# Nanobody design against a DUF7718 domain-containing protein

The nanobody covered a surface of its target, a DUF7718 domain-containing protein, built mostly from β-strands with a few loop residues. Arginines and glutamates lay there alongside polar, aliphatic and aromatic side chains.

Target sequence: MKLTRHTYLLTLNDRKRHEHVTEQGAVKQFTVQYETFIEGNWCPVIRYDTAHGFPHMDRIRPDDTVEKIPLLTKDLGEALTFADQDIDENWARYKEAYLKRKRA

Starting nanobody: EVQLVESGGGLVQPGGSLTLSCAASGSTFSNYDMAWYRQAPGKKRELVAEILDEGNTEYMDSVKGRFTISRDNAKNSVYLQMNSLRAEDTAVYYCAAPNARDLYNTKNHWGQGTLVTVSS

This is the structural model for those sequences.
């Protein structure tokens, strides 16, 4: 099994952290997470992972409660690609929603 | 567990240079991303530069081209070379170590800070 890990800085205060495990070329598990830096701390906002045996998206609230949303595909390679792309394209929208909840 | 100690701060004229050092102990240093933060009086702490465990770097816009972060894993040390210093760079500078190996643990380990004063 091979572990691959990367951190991608979207801005100085916003990052995507990516981790996946492959076996014989097939994705076996992953975590892809968008985090934002607030008041001295990196705060997770969106997490895609394969915990519990299926790919899903976590929308993480400022109080650390989580809304779990299953992904439509069960193909882990396809799910990983979607997760990376969704964060790359939509992190700012996710950040805005998170900050609105922090103020509410 | 990592323990971080900064050094190299001081008083310098605008346009001058300083090198900050951060010595790490207590854990396998090569497993950590390392960063420099700064906090000016009355302001929030801000990220200045980050160097990942694989060596990639990023900088805040106002310091790009003037500051260089580097690491020496054999010496368990991170450096910040600060050139062309400006009054706005005056702050306490902190070394920090986010945990590179655990995406669910986002807490930094912090040093005590070293003061940089840029004054004519």
């Amino acid at each position: 099994m091979k572990l691959t890990r990367h951190t991608y800085l979207l801005t100085l205060n916003d990052r995507k952290r990516h981790e996946h495990v492959t076996e014989q070329g097939a994705v076996k598990q992953f975590t892809v997470q968008y985090e934002t830096f607030i008041e001295g701390n990196w705060c997770p906002v969106i997490r895609y992972d394969t915990a519990h045996g299926f790919p899903h998206m976590d929308r993480i609230r400022p109080d650390d409660t989580v809304e779990k949303i299953p992904l439509l595909t069960k193909d882990l390679g396809e799910a990983l690609t979607f997760a990376d792309q969704d964060i790359d394209e939509n992190w700012a929208r996710y950040k805005e929603a998170y900050l609105k909840r922090k103020r509410a | 567990e990592v323990q971080l100690v900064e050094s190299g701060g001081g008083l310098v004229q605008p346009g001058g240079s300083l090198t900050l050092s951060c010595a790490a102990s207590g854990s396998t240093f090569s497993n950590y991303d390392m960063a420099w933060y700064r906090q000016a009086p009355g302001k929030k702490r801000e990220l200045v530069a980050e160097i990942l465990d694989e060596g990639n770097t990023e900088y805040m816009d106002s310091v790009k081209g003037r500051f260089t972060i580097s690491r020496d894993n054999a010496k368990n040390s991170v450096y910040l070379q600060m050139n062309s210093l400006r009054a706005e760079d005056t702050a306490v500078y902190y070394c920090a170590a986010p945990n590179a190996r655990d995406l669910y643990n986002t807490k930094n380990h912090w040093g005590q800070g070293t003061l940089v004063t840029v004054s004519s």

All structures and binding effects here were computed, and none was measured in an experiment. Each variant made one substitution in the reference, the best design up to that point, and was compared with it. Residues are numbered sequentially along each chain, without an antibody numbering scheme.

## 1. Tyrosine 104 to glutamate

Changing tyrosine 104 to glutamate in the binder's CDR3 left predicted binding essentially unchanged. Neither this variant nor the starting design could be placed reliably on the target, so their contacts could not be compared. The starting design remained the reference.

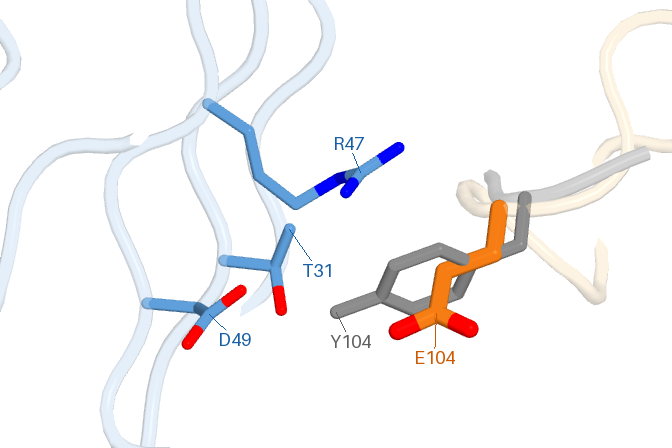
Tyrosine 104 (gray) to glutamate (orange), with target Thr31, Arg47 and Asp49 in blue. Each close-up shows one of several predicted models, with close polar atoms joined by dashes; the description keeps to bonds found in a majority of the models.

## 2. Glutamate 58 to tyrosine

In CDR2, glutamate 58 to tyrosine gave a predicted loss. An aromatic ring replaced a negative charge, but the binding geometry was too uncertain to explain the result.

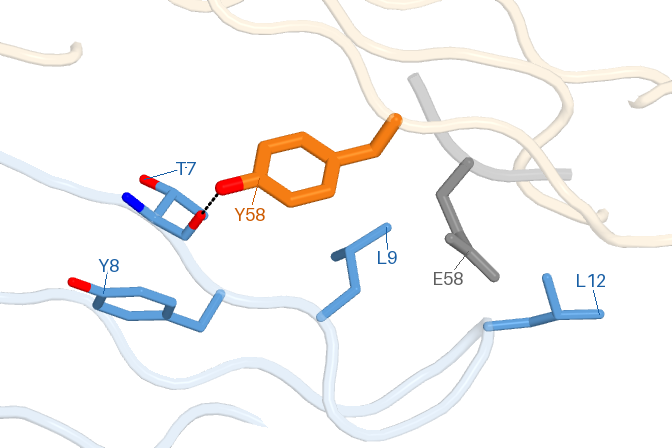
Glutamate 58 to tyrosine, with target Thr7, Tyr8, Leu9 and Leu12.

## 3. Tyrosine 104 to valine

A predicted loss followed the CDR3 substitution of tyrosine 104 to valine. Since glutamate had been tolerated here, removal of the ring alone seemed an incomplete explanation, and there were no dependable contacts to consult.

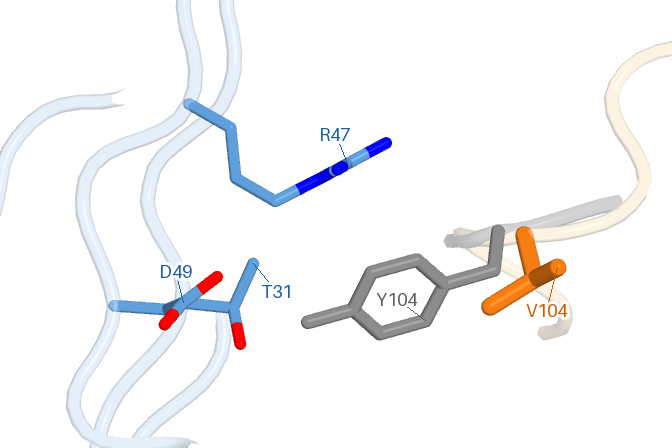
Tyrosine 104 to valine, with target Thr31, Arg47 and Asp49.

## 4. Threonine 106 to serine

Threonine 106 to serine, also in CDR3, produced a predicted loss. Serine kept the hydroxyl and dropped a methyl group, whose role could not be read from such an uncertain complex.

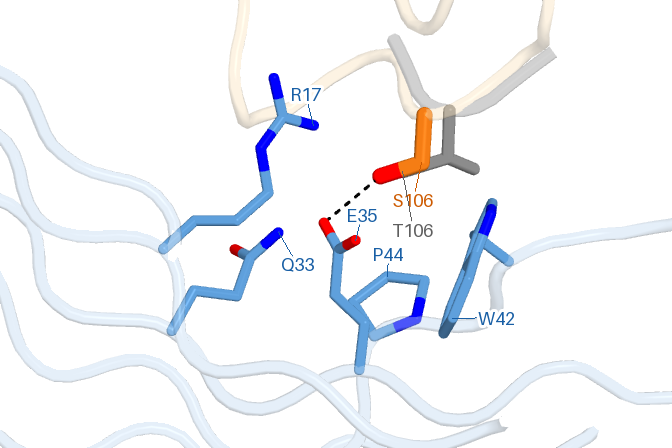
Threonine 106 to serine, with target Glu35, Trp42 and Pro44 among the residues shown.

## 5. Glutamate 50 to arginine

Switching glutamate 50 to arginine reversed a CDR2 charge and brought a predicted loss. Extra positive charge may have been unwelcome on an arginine-rich surface, though the binder's position remained unresolved.

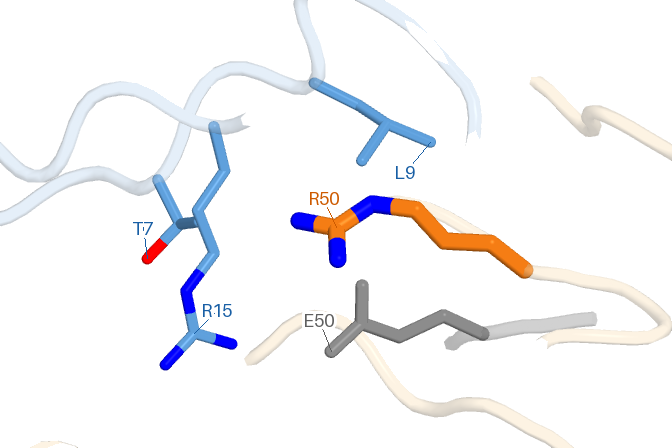
Glutamate 50 to arginine, with target Thr7, Leu9 and Arg15.

## 6. Leucine 103 to aspartate

The change of leucine 103 to aspartate registered as a predicted loss. A hydrophobic CDR3 side chain became a short, charged one that would be costly to bury, but no trustworthy interface was available to test that explanation.

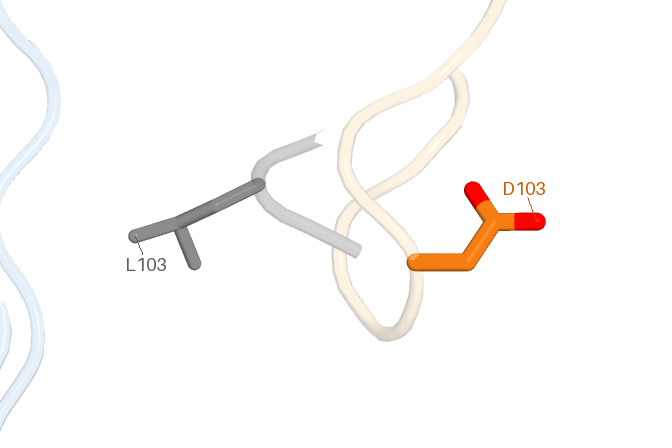
Leucine 103 to aspartate, with the old binder superimposed on the new pose.

## 7. Alanine 100 to tyrosine

Enlarging alanine 100 to tyrosine in CDR3 led to a predicted loss. With neither design convincingly docked, it was unclear whether the added bulk interfered with the target or with the loop itself.

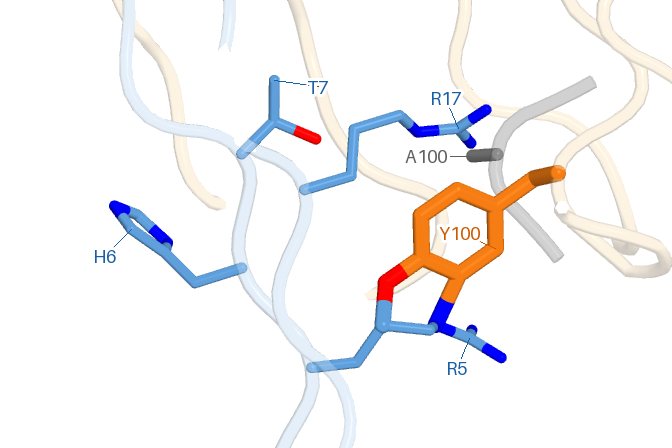
Alanine 100 to tyrosine, with target Arg5, His6, Thr7 and Arg17.

## 8. Aspartate 33 to threonine

For aspartate 33 to threonine, the result was a predicted loss. CDR1 gave up a negative charge, but no contacts could be assigned with confidence. The starting design was still the reference.

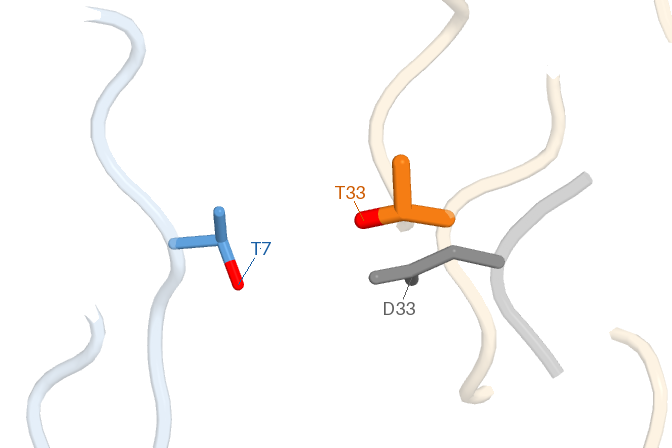
Aspartate 33 to threonine, with target Thr7.

## 9. Proline 98 to asparagine

Proline 98 to asparagine in CDR3 gave a large predicted gain, and this variant became the reference. The binder now took up a well-defined position, in which its Asn98 hydrogen-bonded to target Arg15 and Arg17.

An asparagine amide can accept hydrogen bonds from arginine, which a proline side chain cannot. Removing proline's backbone constraint may also have let CDR3 fit against the strands, and this one substitution could not separate the two effects.

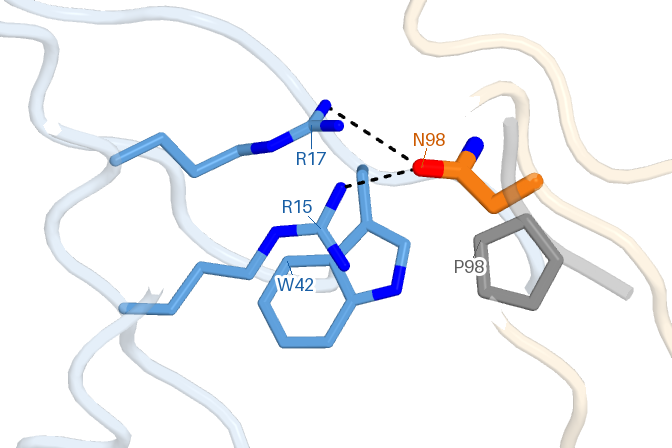
Proline 98 to asparagine, with target Arg15, Arg17 and Trp42.

## 10. Leucine 103 to tryptophan

Changing leucine 103 to tryptophan brought a predicted gain, and it joined Asn98 in the reference. The CDR3 leucine had rested against target Arg17, Glu19 and Thr31, with a backbone hydrogen bond to Gln33. Tryptophan kept all of these, added packing against Gln33 and made a backbone hydrogen bond to target Arg47. Its broad, flat ring probably covered more of these long polar side chains.

Nearby, the backbones of binder Ala100 and Asp102 gained hydrogen bonds to target Arg17, and binder Lys107 settled against target Asn41. Hydrogen bonds were lost from binder Asn98, Ala100 and Tyr104 to target Arg17, Arg5 and Asp49, respectively.

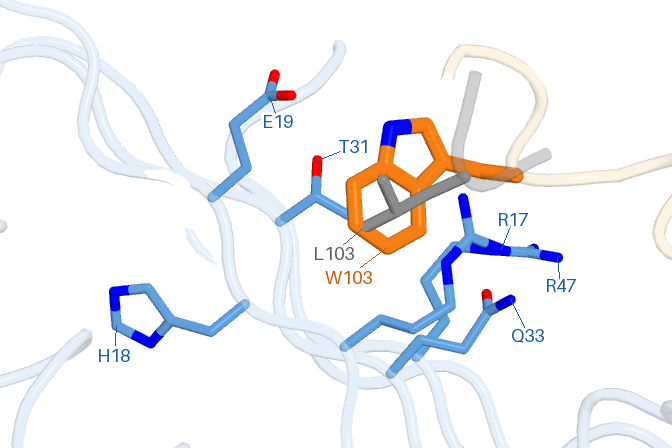
Leucine 103 to tryptophan, with target Arg17, His18, Glu19, Thr31, Gln33 and Arg47.

## 11. Asparagine 108 to tryptophan

Late in CDR3, asparagine 108 to tryptophan caused a large predicted loss. The asparagine's backbone hydrogen bond to target Asn41 gave way to packing against target Trp42. Meanwhile, binder Thr106 lost its packing against target Glu35, Trp42 and Pro44. The bulky ring apparently made its own contact at the cost of displacing a well-seated neighbour.

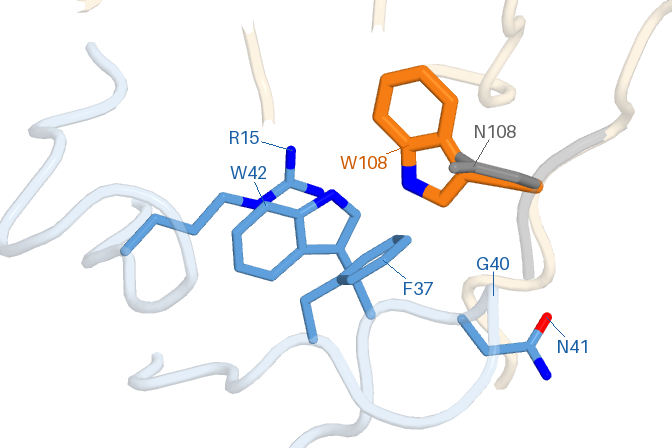
Asparagine 108 to tryptophan, with target Arg15, Phe37, Gly40, Asn41 and Trp42.

## 12. Tyrosine 104 to glutamine

A large predicted loss came from changing tyrosine 104 to glutamine. The CDR3 tyrosine had lain against target Arg47, whereas glutamine hydrogen-bonded to it. The backbone bonds from binder Asp102 to target Arg17 and from binder Trp103 to target Arg47 disappeared.

New contacts, including a salt bridge between binder Asp33 and target Arg17, did not compensate. In this pose, an aromatic face against the arginine seemed to steady the loop better than a flexible amide did.

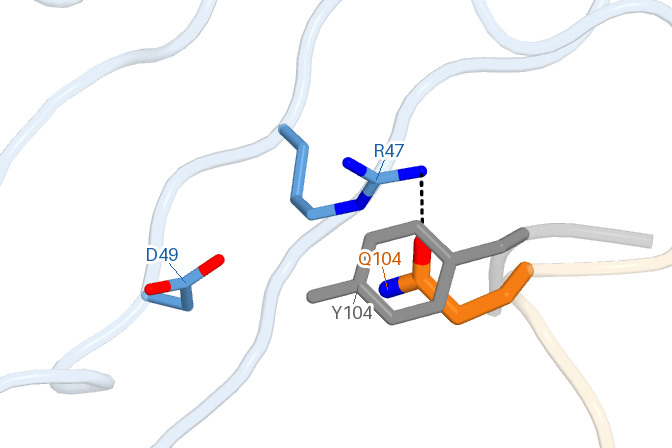
Tyrosine 104 to glutamine, with target Arg47 and Asp49.

## 13. Tyrosine 104 to glutamate

Tyrosine 104 to glutamate, now made alongside Asn98 and Trp103, gave a large predicted loss. Despite its complementary charge, glutamate only grazed target Arg47, where the ring had packed. Binder Tyr37 and Asp102 lost hydrogen bonds to target Trp42 and Arg17, and binder Glu54 lost its salt bridge to target Arg5. Additions such as a backbone bond from binder Asn99 to target Arg17 fell short of offsetting this.

The same substitution had been neutral in the starting design, plausibly because there was then no settled interface to disrupt.

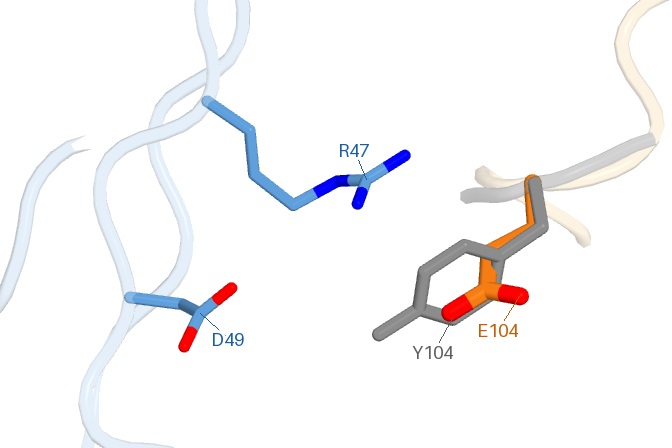
Tyrosine 104 to glutamate, with target Arg47 and Asp49.

## 14. Aspartate 102 to alanine

Trimming aspartate 102 to alanine resulted in a predicted loss. This CDR3 residue kept its backbone hydrogen bond to target Arg17, but binder Thr106 no longer lay against target Glu35 and Pro44. The aspartate side chain may therefore have helped shape the loop, or its charge may have suited the nearby arginines.

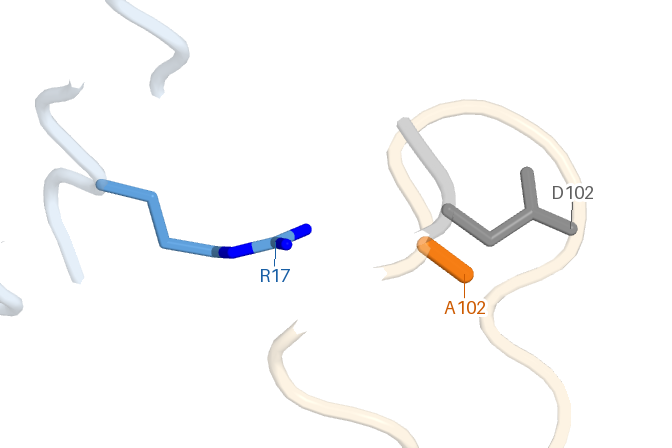
Aspartate 102 to alanine, with target Arg17.

## 15. Leucine 52 to tyrosine

In CDR2, leucine 52 to tyrosine yielded a predicted gain and was carried into the reference. Both side chains sat against target Thr7. Elsewhere, binder Asn108 gained a hydrogen bond to the backbone of target Gly40, while binder Tyr37 lost its hydrogen bond to target Trp42 and binder Glu54 its salt bridge to target Arg5. The ring may have shifted how the binder was seated, but the contacts did not clearly explain the gain.

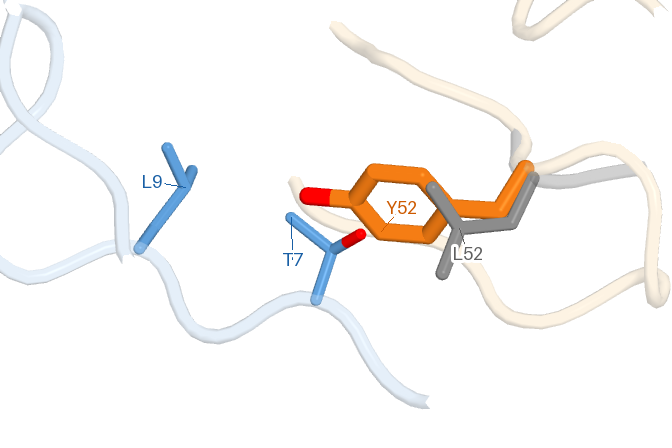
Leucine 52 to tyrosine, with target Thr7 and Leu9.

## 16. Tryptophan 103 to glutamine

The CDR3 substitution of tryptophan 103 to glutamine produced a large predicted loss. Glutamine still touched target Arg17 and Thr31 and kept the backbone bond to Gln33, but it lost the packing against Glu19 and Gln33 and the backbone bond to Arg47.

Binder Ala100 and Asp102 lost their backbone bonds to target Arg17, which bonded to binder Asn98 and Asn99 instead. The salt bridge from binder Glu50 to target Arg15 also broke. These changes suggested that the large ring helped organize the interface beyond its own contacts.

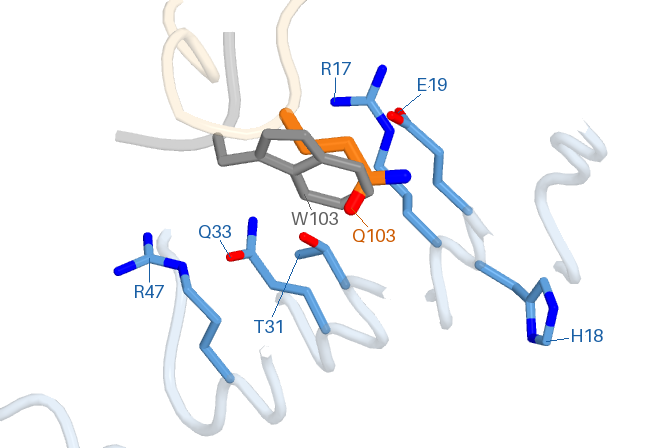
Tryptophan 103 to glutamine, with target Arg17, His18, Glu19, Thr31, Gln33 and Arg47.

## Final design

The best design combined proline 98 to asparagine, leucine 103 to tryptophan and leucine 52 to tyrosine. It showed a large predicted gain over the start, with a confidently modelled interface.

Final nanobody: EVQLVESGGGLVQPGGSLTLSCAASGSTFSNYDMAWYRQAPGKKRELVAEIYDEGNTEYMDSVKGRFTISRDNAKNSVYLQMNSLRAEDTAVYYCAANNARDWYNTKNHWGQGTLVTVSS

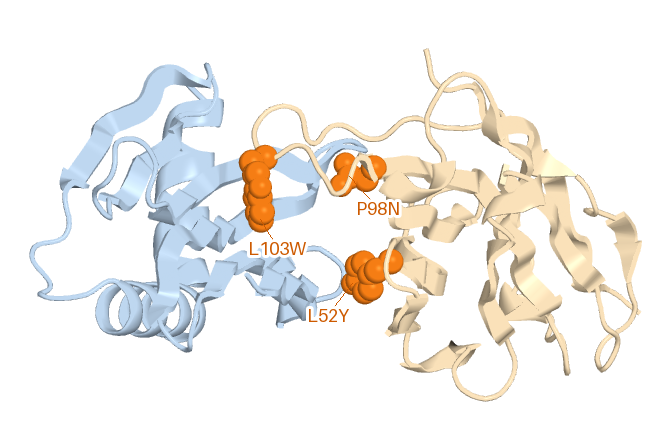
The final complex, with the target pale blue, the binder pale orange and the substituted side chains as orange spheres.

## What this target wants from a binder

The predictions favored an interface carried mainly by CDR3. In the binder, they preferred asparagine over proline at 98, facing target Arg15; a large aromatic at 103, across target Arg17, Glu19, Thr31 and Gln33; and tyrosine at 104, against target Arg47. They also favored keeping binder Ala100 and Asp102, whose backbones held target Arg17, along with the compact, polar Thr106 and Asn108 beside the target's Gly40 to Pro44 stretch.

In CDR2, they favored Tyr52 against target Thr7, Glu50 paired with target Arg15, and Glu58 against target Leu9. Framework Tyr37 and Trp110 met target Phe37, although neither was varied.

The predictions argued against added bulk at binder positions 100 and 108, charge reversal at 50, and removal of the aspartates at 33 and 102. Once the pose was established, they strongly disfavored trading the rings at 103 and 104 for flexible polar side chains, even where a hydrogen bond or an opposite charge seemed to match the target.